Client: The target is a DUF1127 domain-containing protein from Rhodobacterales.

Target sequence: MAYANDIRTVAPASTGSFGGVFKTVAERYARYRVYRETVAELSGLSDRDLSDLGLSRASIRAVAHTAAYGG

Starting antibody Fv: VH: QVQLVQSGAEVKKPGSSVKVSCKASGGTFGALSSHWVRQAPGQGLEWIGRIIYFYDTTNYNQKFKGRATITADKSTSTAYMELSSLRSEDTAVYYCARAELLEGLAFDYWGQGTLVTVSS VL: QIQLTQSPSSLSASVGDRVTITCSASSSVSLFYWYQQKPGKAPKAWIYYGSKLASGVPSRFSGSGSGTDYTLTISSLQPEDFATYYCQQTGNRLLTFGGGTKVEIK

The predicted pose of the binder on its target:
């Protein structure tokens, strides 16, 4: 139905559609970067350091996910 | 980029309680814990306690155990510290501080401080 | 609870001087930090993990040490460096600060 129009409008859909897409992509990338960097930071700590911070090694990914995504 | 905005200065009588708020503007992402630190006039920094956001667990300096209560409301991005049974030696500037997961786990963000004066 | 002993408690120095501040812990620590505080202001994180400078901290600052003994050094003191410096550790889930070192102009 919209197949031919989608192909023809890819180039001209650059500002409106791509502007929204870029915003969403930038937000997703920022959240993922927080997640990745948090996992890396916490994984580099000793078990003693994690315990001193009130954390455990088993919870690293869950803590990082909450920090990145709120959840 | 996080800003911590604390409630205003308070004047209290001995035996009363004070509750200081600390609102994080710009979001709560990346936070490990919220801490409370006080500084009496001309004195050094004294840690009161913390709340660990993920577990909602608290730790207190033994000096304040039984008098200090730290809580957080994640829906408003606000932490609270309540100190009861106030004495004149509790006169101090009370800071909230936030430990961040991404930048070495230090206190990278501090509130502006809240002066609490305890006098009769 | 791990005690931190800062030395000296205060010092007077001139612009251009080399300044050294020490902090000794009652037992070994690794989550160790330095803060700078100017009068009427909240502290600022200055050195992470005993040696990594916070963003915007001039390279004349350095931190060294591990375990129980840590040092903050200013290689050539500048006017904006006159402040109070605090060490801090997080061992056993009970945070402590050192007593502070006030660096004053001579």

Consultant: All the structures and binding outcomes we discuss are computed predictions, and none is measured.

Client: The first step pairs H:Leu101Ile in CDR-H3 with L:Ser28Ala in CDR-L1. H: and L: mark the heavy and light chains, each numbered sequentially, and target residues have no prefix. What happens?

Consultant: Predicted affinity is about unchanged, so the start remains the best design so far. Isoleucine, which branches closer to the backbone, keeps leucine's contacts with Thr38 and Leu42 but trades Val63 for Glu41. L:Ala28 gains a backbone hydrogen bond to Arg48.

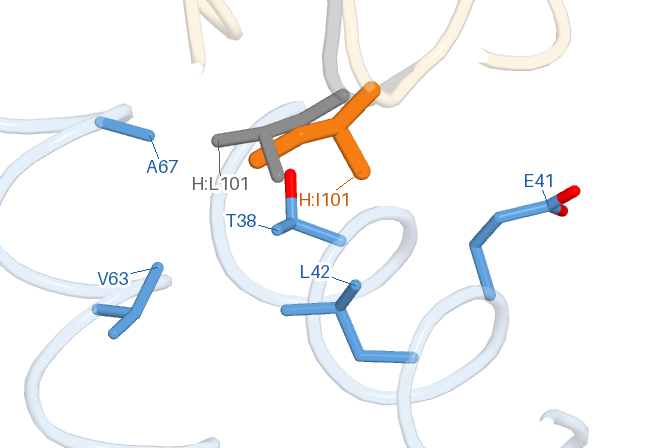
H:Leu101Ile beside Thr38, Glu41, Leu42 and Val63, with the old side chain gray, the new one orange and target residues blue. Dashes in these pictures mark polar contacts in a single prediction; the text goes by what most predictions agree on, which may be fewer bonds.

Client: What about H:Ala99Gln in CDR-H3?

Consultant: Predicted affinity rises, and the edit is kept. Alanine has no lasting contact with the target, while the longer glutamine just grazes Leu53. Meanwhile, L:Arg93 loses contacts with Ser51. The benefit belongs to this edit, but so light a touch hardly explains it.

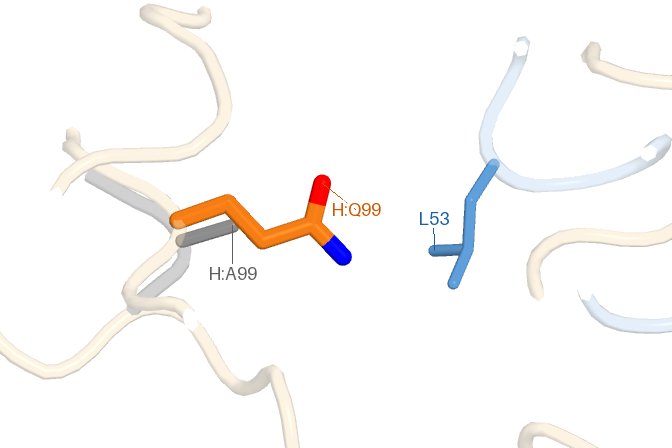
H:Ala99Gln near the target's Leu53.

Client: And H:Tyr55Asp in CDR-H2 with H:Phe107Leu in CDR-H3?

Consultant: The pair is predicted to be beneficial, and both carry forward. Aspartate gives up tyrosine's packing against Leu55 and its hydrogen bond to Ser59, while neighbouring H:Phe54 now rests against Ser59. H:Arg50 switches its hydrogen bond from the backbone of Asp52 to that of Leu53. Neither residue at H:107 steadily contacts the target. The tyrosine seems dispensable, though neither edit can be credited alone.

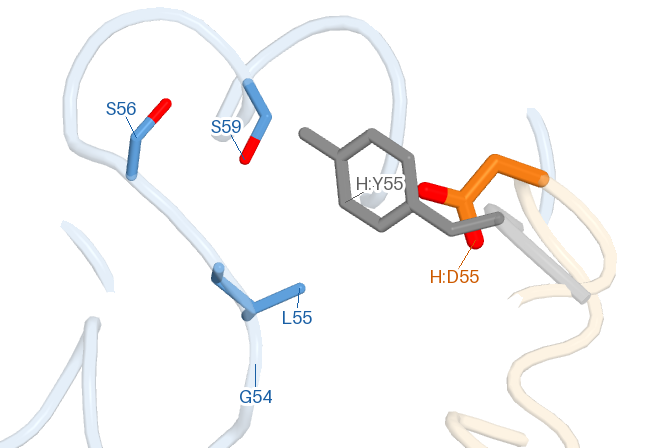
H:Tyr55Asp with Gly54, Leu55, Ser56 and Ser59.

Client: How does H:Leu102Tyr in CDR-H3 fare?

Consultant: Predicted affinity falls, so leucine stays. It lies against Val34, Glu37 and Thr38 on a target helix, whereas tyrosine finds no stable contact. The larger, more rigid ring probably fits this surface poorly.

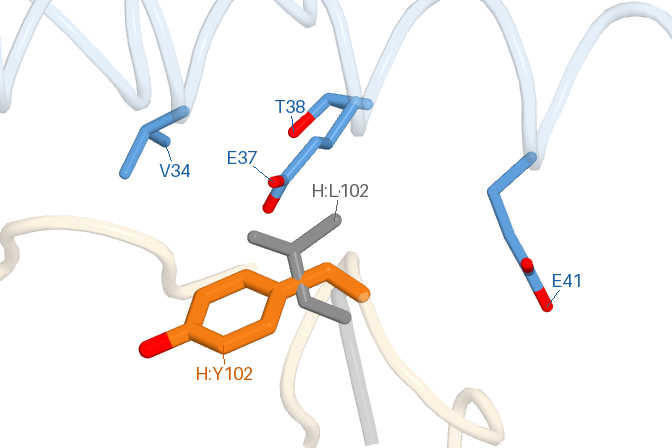
H:Leu102Tyr alongside Val34, Glu37, Thr38 and Glu41.

Client: What comes of H:Tyr53Leu in CDR-H2 plus H:Leu101Phe?

Consultant: Predicted affinity decreases, and both are dropped. Phenylalanine retains Thr38, Leu42 and Val63 and also reaches Ala67, while H:53 loses a faint contact with Thr66. Either that loss or crowding by the ring could be responsible.

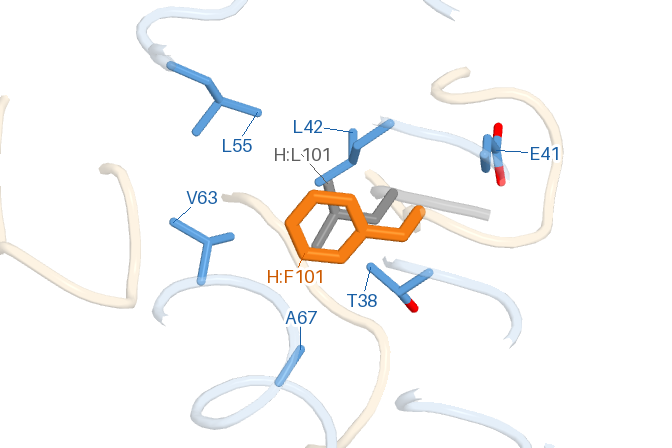
H:Leu101Phe among Thr38, Leu42, Val63 and Ala67.

Client: Suppose H:Glu100Leu in CDR-H3 comes with L:Phe32Leu in CDR-L1?

Consultant: That is predicted to be deleterious, and neither is kept. These positions make no persistent target contact before or after, although H:Phe54 loses its packing against Thr66. An indirect effect on loop shape is possible, but the contacts leave the cause open.

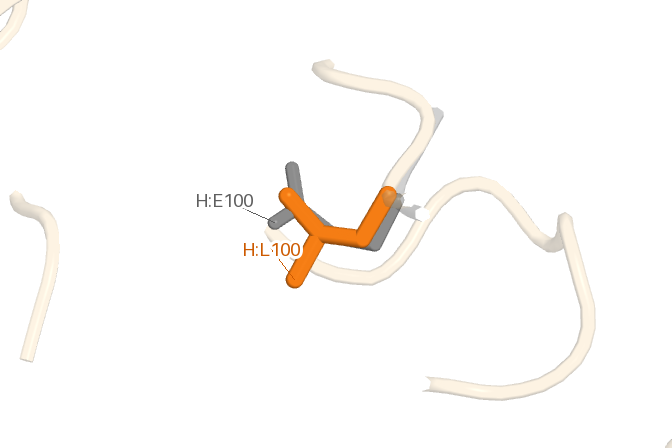
H:Glu100Leu, with no target residue close enough to draw.

Client: What about H:Asp108Ala in CDR-H3 and L:Arg93Gly in CDR-L3?

Consultant: The step is predicted to be neutral, so the best design so far stands. H:108 has no regular target contact in either form. Glycine at L:93 loses arginine's hydrogen bond to the Ser51 backbone and its packing against Gly54, but keeps the backbone-to-backbone bond with Asp52, which needs no side chain.

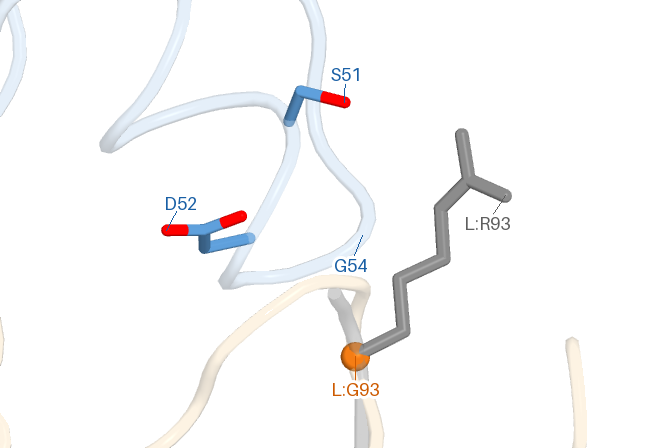
L:Arg93Gly near Ser51, Asp52 and Gly54.

Client: And H:Glu100Leu again, now with L:Arg93Lys?

Consultant: Predicted affinity holds about level, and neither is adopted. Lysine preserves the Asp52 backbone bond and the Gly54 contact while losing the bond to Ser51. H:Leu100 still does not engage the target. Its tolerance here suggests that L:Phe32Leu is the costlier part of the earlier pairing.

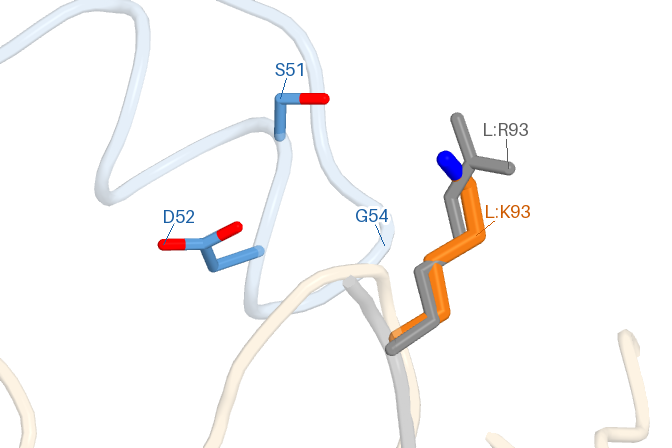
L:Arg93Lys by Ser51, Asp52 and Gly54, with the old binder laid onto the new pose.

Client: What does H:Arg50Thr in CDR-H2 do alone?

Consultant: It is predicted to be neutral, and arginine stays. The short threonine loses the hydrogen bond to the Leu53 backbone and makes no replacement, which suggests that this bond contributes little overall.

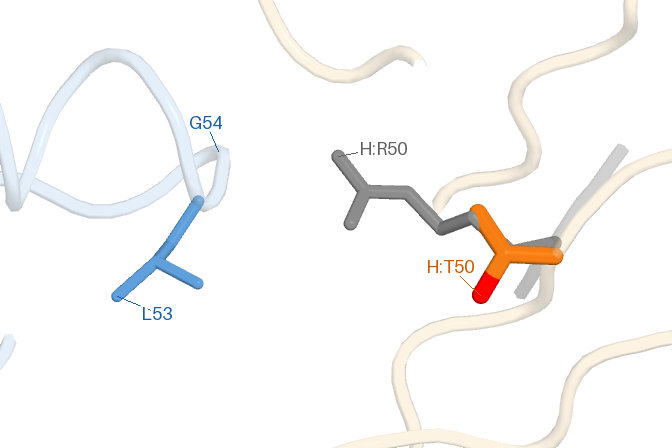
H:Arg50Thr beside Leu53 and Gly54.

Client: How about H:Phe54Leu in CDR-H2 with H:Gln99Gly?

Consultant: Predicted affinity falls sharply, so both are discarded. Phenylalanine spans Ser59, Ala62, Val63 and Thr66 along a helix, while leucine reaches only Ala62 and Val63. Glycine gives up glutamine's light touch on Leu53 and may loosen CDR-H3. Reduced coverage and added flexibility could both matter.

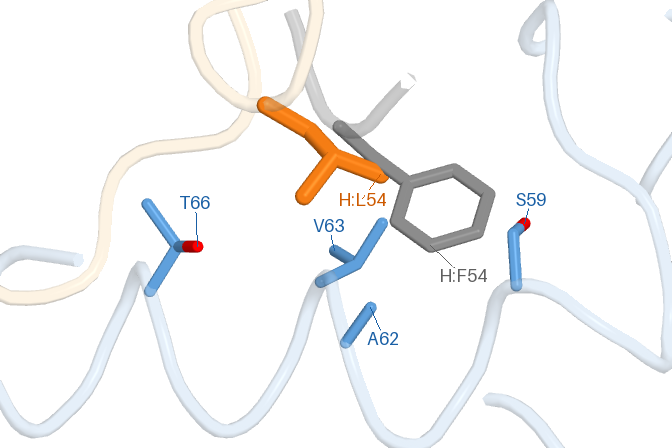
H:Phe54Leu with Ser59, Ala62, Val63 and Thr66.

Client: What follows from H:Leu102Gly together with L:Arg93Gly?

Consultant: A large decrease in predicted affinity, and neither is retained. H:Gly102 abandons Val34, Glu37 and Thr38 and merely brushes Glu41. Nearby, H:Leu101 loses Val63 and H:Leu105 loses Leu53. This time L:Gly93 also loses the Asp52 backbone bond. Since that glycine is tolerated in another pairing, removing the leucine is the likelier cause.

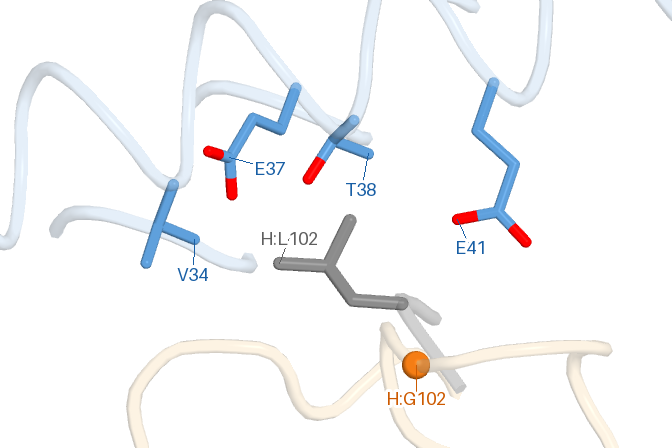
H:Leu102Gly near Val34, Glu37, Thr38 and Glu41.

Client: And H:Leu101His by itself?

Consultant: Predicted affinity stays much the same, so leucine remains. Histidine leaves Leu42 and Val63 to lie against Val34, Glu37 and Thr38, hydrogen bonding to Glu37. H:Leu102 loses Val34 and Thr38, while H:Leu105 picks up Glu41, Leu42 and Leu45. The loop seems to compensate by redistributing its contacts.

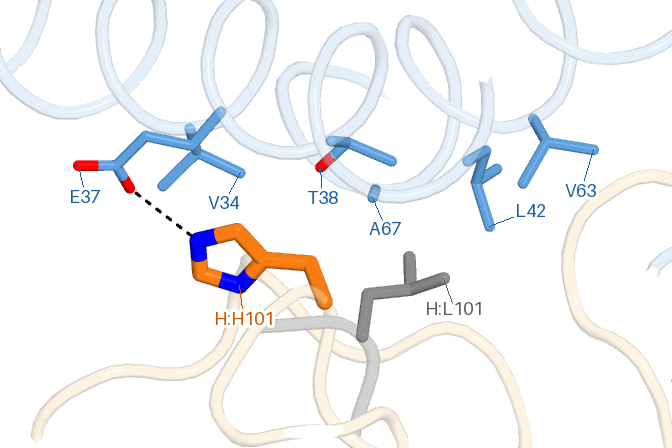
H:Leu101His among Val34, Glu37, Thr38, Leu42 and Val63.

Client: What about H:Leu101Met with L:Thr90Lys in CDR-L3?

Consultant: The pair is predicted to be strongly deleterious and is set aside. Methionine keeps Thr38 and Val63 but exchanges Leu42 for Ala67. Lysine, like threonine, only skims Asp52 and Leu53, and H:Phe54 loses Ser59 and Thr66. A long, charged residue at L:90 may disturb the fit, though the edits are not separated.

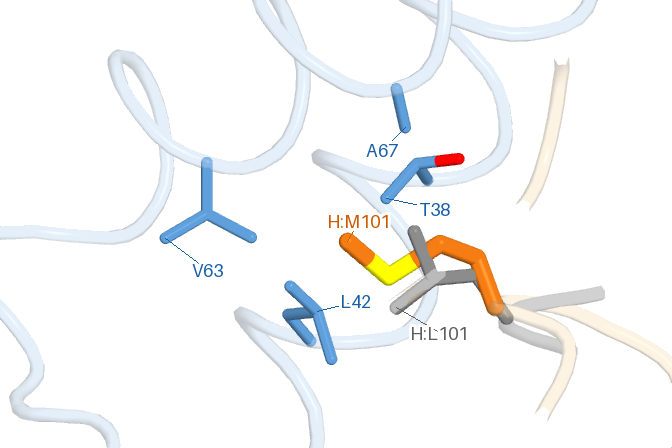
H:Leu101Met beside Thr38, Leu42, Val63 and Ala67.

Client: How do H:Ala31Asp in CDR-H1 and H:Ile52Val in CDR-H2 fare?

Consultant: Predicted affinity decreases steeply, and neither carries forward. H:31 just grazes Ala67 either way, while the shorter valine loses isoleucine's contact with Gly54. H:Phe29 also loses Ala68, H:Phe54 loses Ser59 and H:Leu101 loses Val63. Lost packing or a charge beside nonpolar Ala67 could explain the cost.

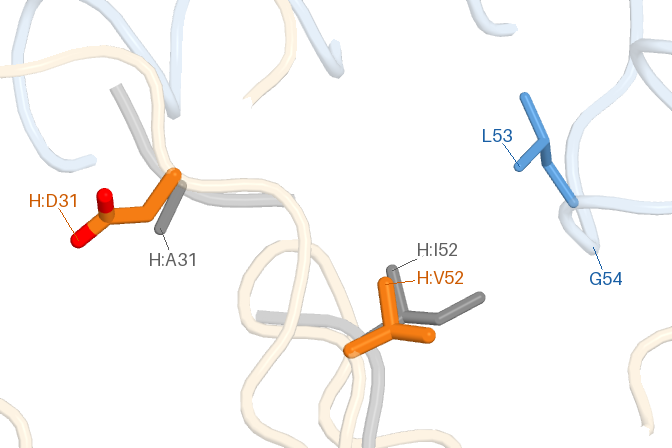
H:Ile52Val and H:Ala31Asp, shown with Leu53 and Gly54.

Client: And H:Leu32Gln in CDR-H1 with H:Leu105Gly in CDR-H3?

Consultant: Predicted affinity falls a long way, so both leucines stay. Glutamine keeps the Leu55 contact and hydrogen bonds to the Leu53 backbone, while H:Arg50 loses its bond there. Glycine removes most of H:Leu105's packing against Leu53. The new polar bond apparently cannot make up for lost hydrophobic cover.

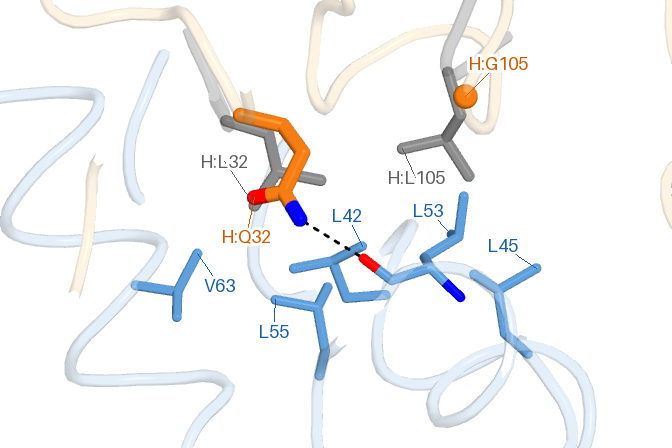
H:Leu32Gln and H:Leu105Gly among Leu42, Leu45, Leu53 and Leu55.

Client: What happens with H:Leu32Arg and L:Thr90Ser?

Consultant: They are predicted to be highly deleterious and are not kept. Arginine leaves Leu55 to pack against Leu53 and bond to its backbone, while serine loses threonine's faint Leu53 contact. H:Arg50 loses its Leu53 bond and H:Ile52 its Gly54 contact. A charged side chain may suit this leucine-rich patch poorly, but serine could share the blame.

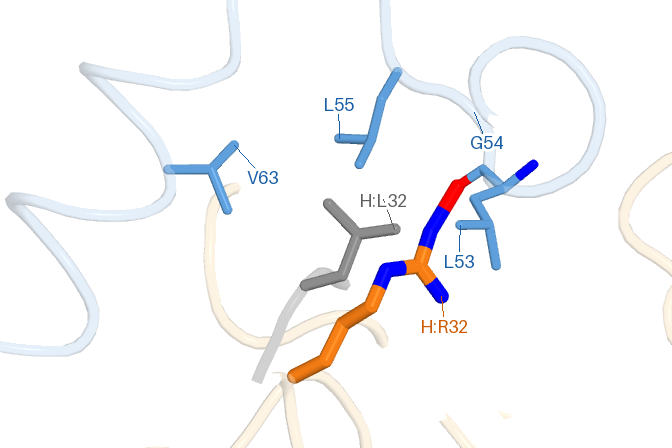
H:Leu32Arg by Leu53, Gly54, Leu55 and Val63.

Client: What if H:Leu102Gly is paired with L:Leu95Val in CDR-L3?

Consultant: Predicted affinity decreases, leaving the best design so far unchanged. Glycine gains a backbone hydrogen bond to Glu41 but again forfeits Val34, Glu37 and Thr38, and the neighbouring leucines again lose Val63 and Leu53. L:95 has no sustained target contact either way. The repeated pattern suggests that H:Leu102 helps seat the whole loop.

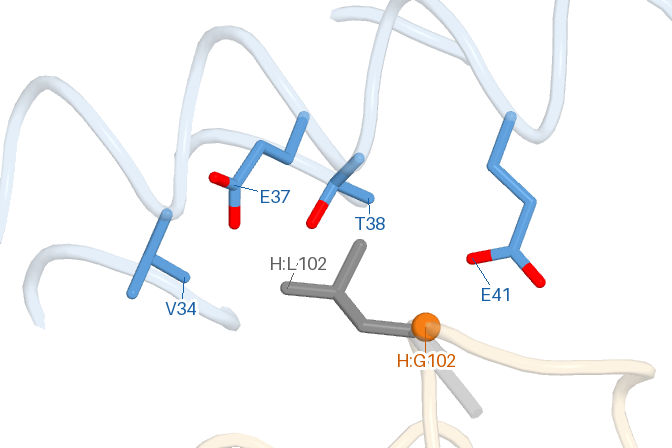
H:Leu102Gly alongside Val34, Glu37, Thr38 and Glu41.

Client: How about H:Phe29Met in CDR-H1 with H:Asp108Ala?

Consultant: Predicted affinity increases, and both are kept. Methionine retains phenylalanine's contacts with Arg31 and Val34 but releases Ala68, and H:108 still does not engage the target. H:Leu105 gains Leu42 and L:Tyr49 regains a hydrogen bond to Glu41, while H:Leu102 loses Thr38. The flexible methionine may let the loops settle better. H:Asp108Ala also appears in a neutral pairing, but no step isolates either edit.

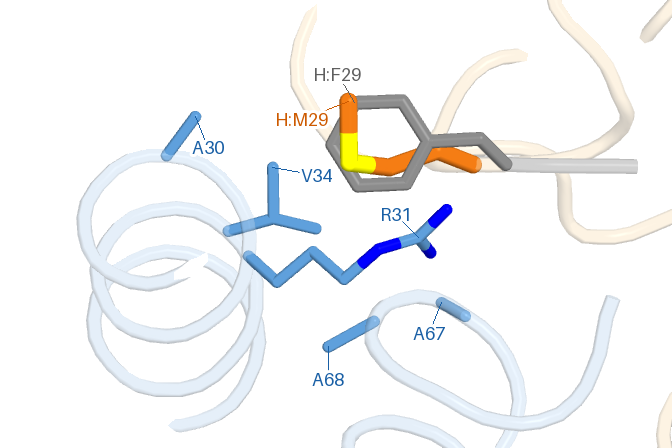
H:Phe29Met near Arg31, Val34, Ala67 and Ala68.

Client: Which design comes out best overall?

Consultant: The one carrying H:Phe29Met, H:Tyr55Asp, H:Ala99Gln, H:Phe107Leu and H:Asp108Ala, with the light chain unchanged. Its predicted affinity is far above the start's, and its interface is modelled with confidence.

Final sequence: VH: QVQLVQSGAEVKKPGSSVKVSCKASGGTMGALSSHWVRQAPGQGLEWIGRIIYFDDTTNYNQKFKGRATITADKSTSTAYMELSSLRSEDTAVYYCARQELLEGLALAYWGQGTLVTVSS VL: QIQLTQSPSSLSASVGDRVTITCSASSSVSLFYWYQQKPGKAPKAWIYYGSKLASGVPSRFSGSGSGTDYTLTISSLQPEDFATYYCQQTGNRLLTFGGGTKVEIK

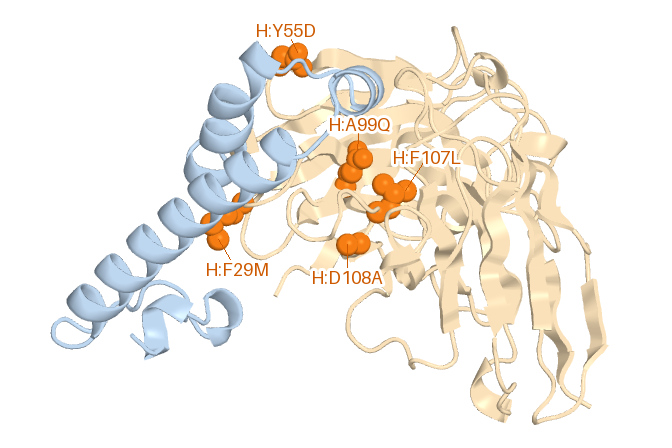
The whole final complex, with the target pale blue, the binder pale orange and side chains that differ from the start as orange spheres.

Client: So what does this target want from a binder?

Consultant: The predictions favor hydrophobic heavy-chain side chains over its helices and the Leu53 to Leu55 stretch. Leucines at H:101, H:102 and H:105 cover Val34, Thr38, Leu42, Leu53 and Val63. The ring of H:Phe54 lies along Ser59, Ala62 and Val63, aliphatic H:Leu32 and H:Ile52 meet Leu55 and Gly54, and H:Met29 rests against Arg31 and Val34. Glutamine is favored over alanine at H:99, for unclear reasons.

The light chain supplies polar partners for the acidic residues: L:Ser30 for Asp49, L:Tyr49 for Glu41, and the backbone of L:Asn92 and L:Arg93 for Asp52. The arginine side chains at H:50 and L:93 appear replaceable, and H:101 tolerates isoleucine or histidine.

The predictions argue against tyrosine or glycine at H:102. On the less certain evidence of paired edits, they also discourage shrinking H:52, H:54, H:105 or L:32, putting polar or charged residues at H:31 or H:32, and replacing L:Thr90. Overall, they favor preserving well-fitted nonpolar packing over trading it for a new hydrogen bond.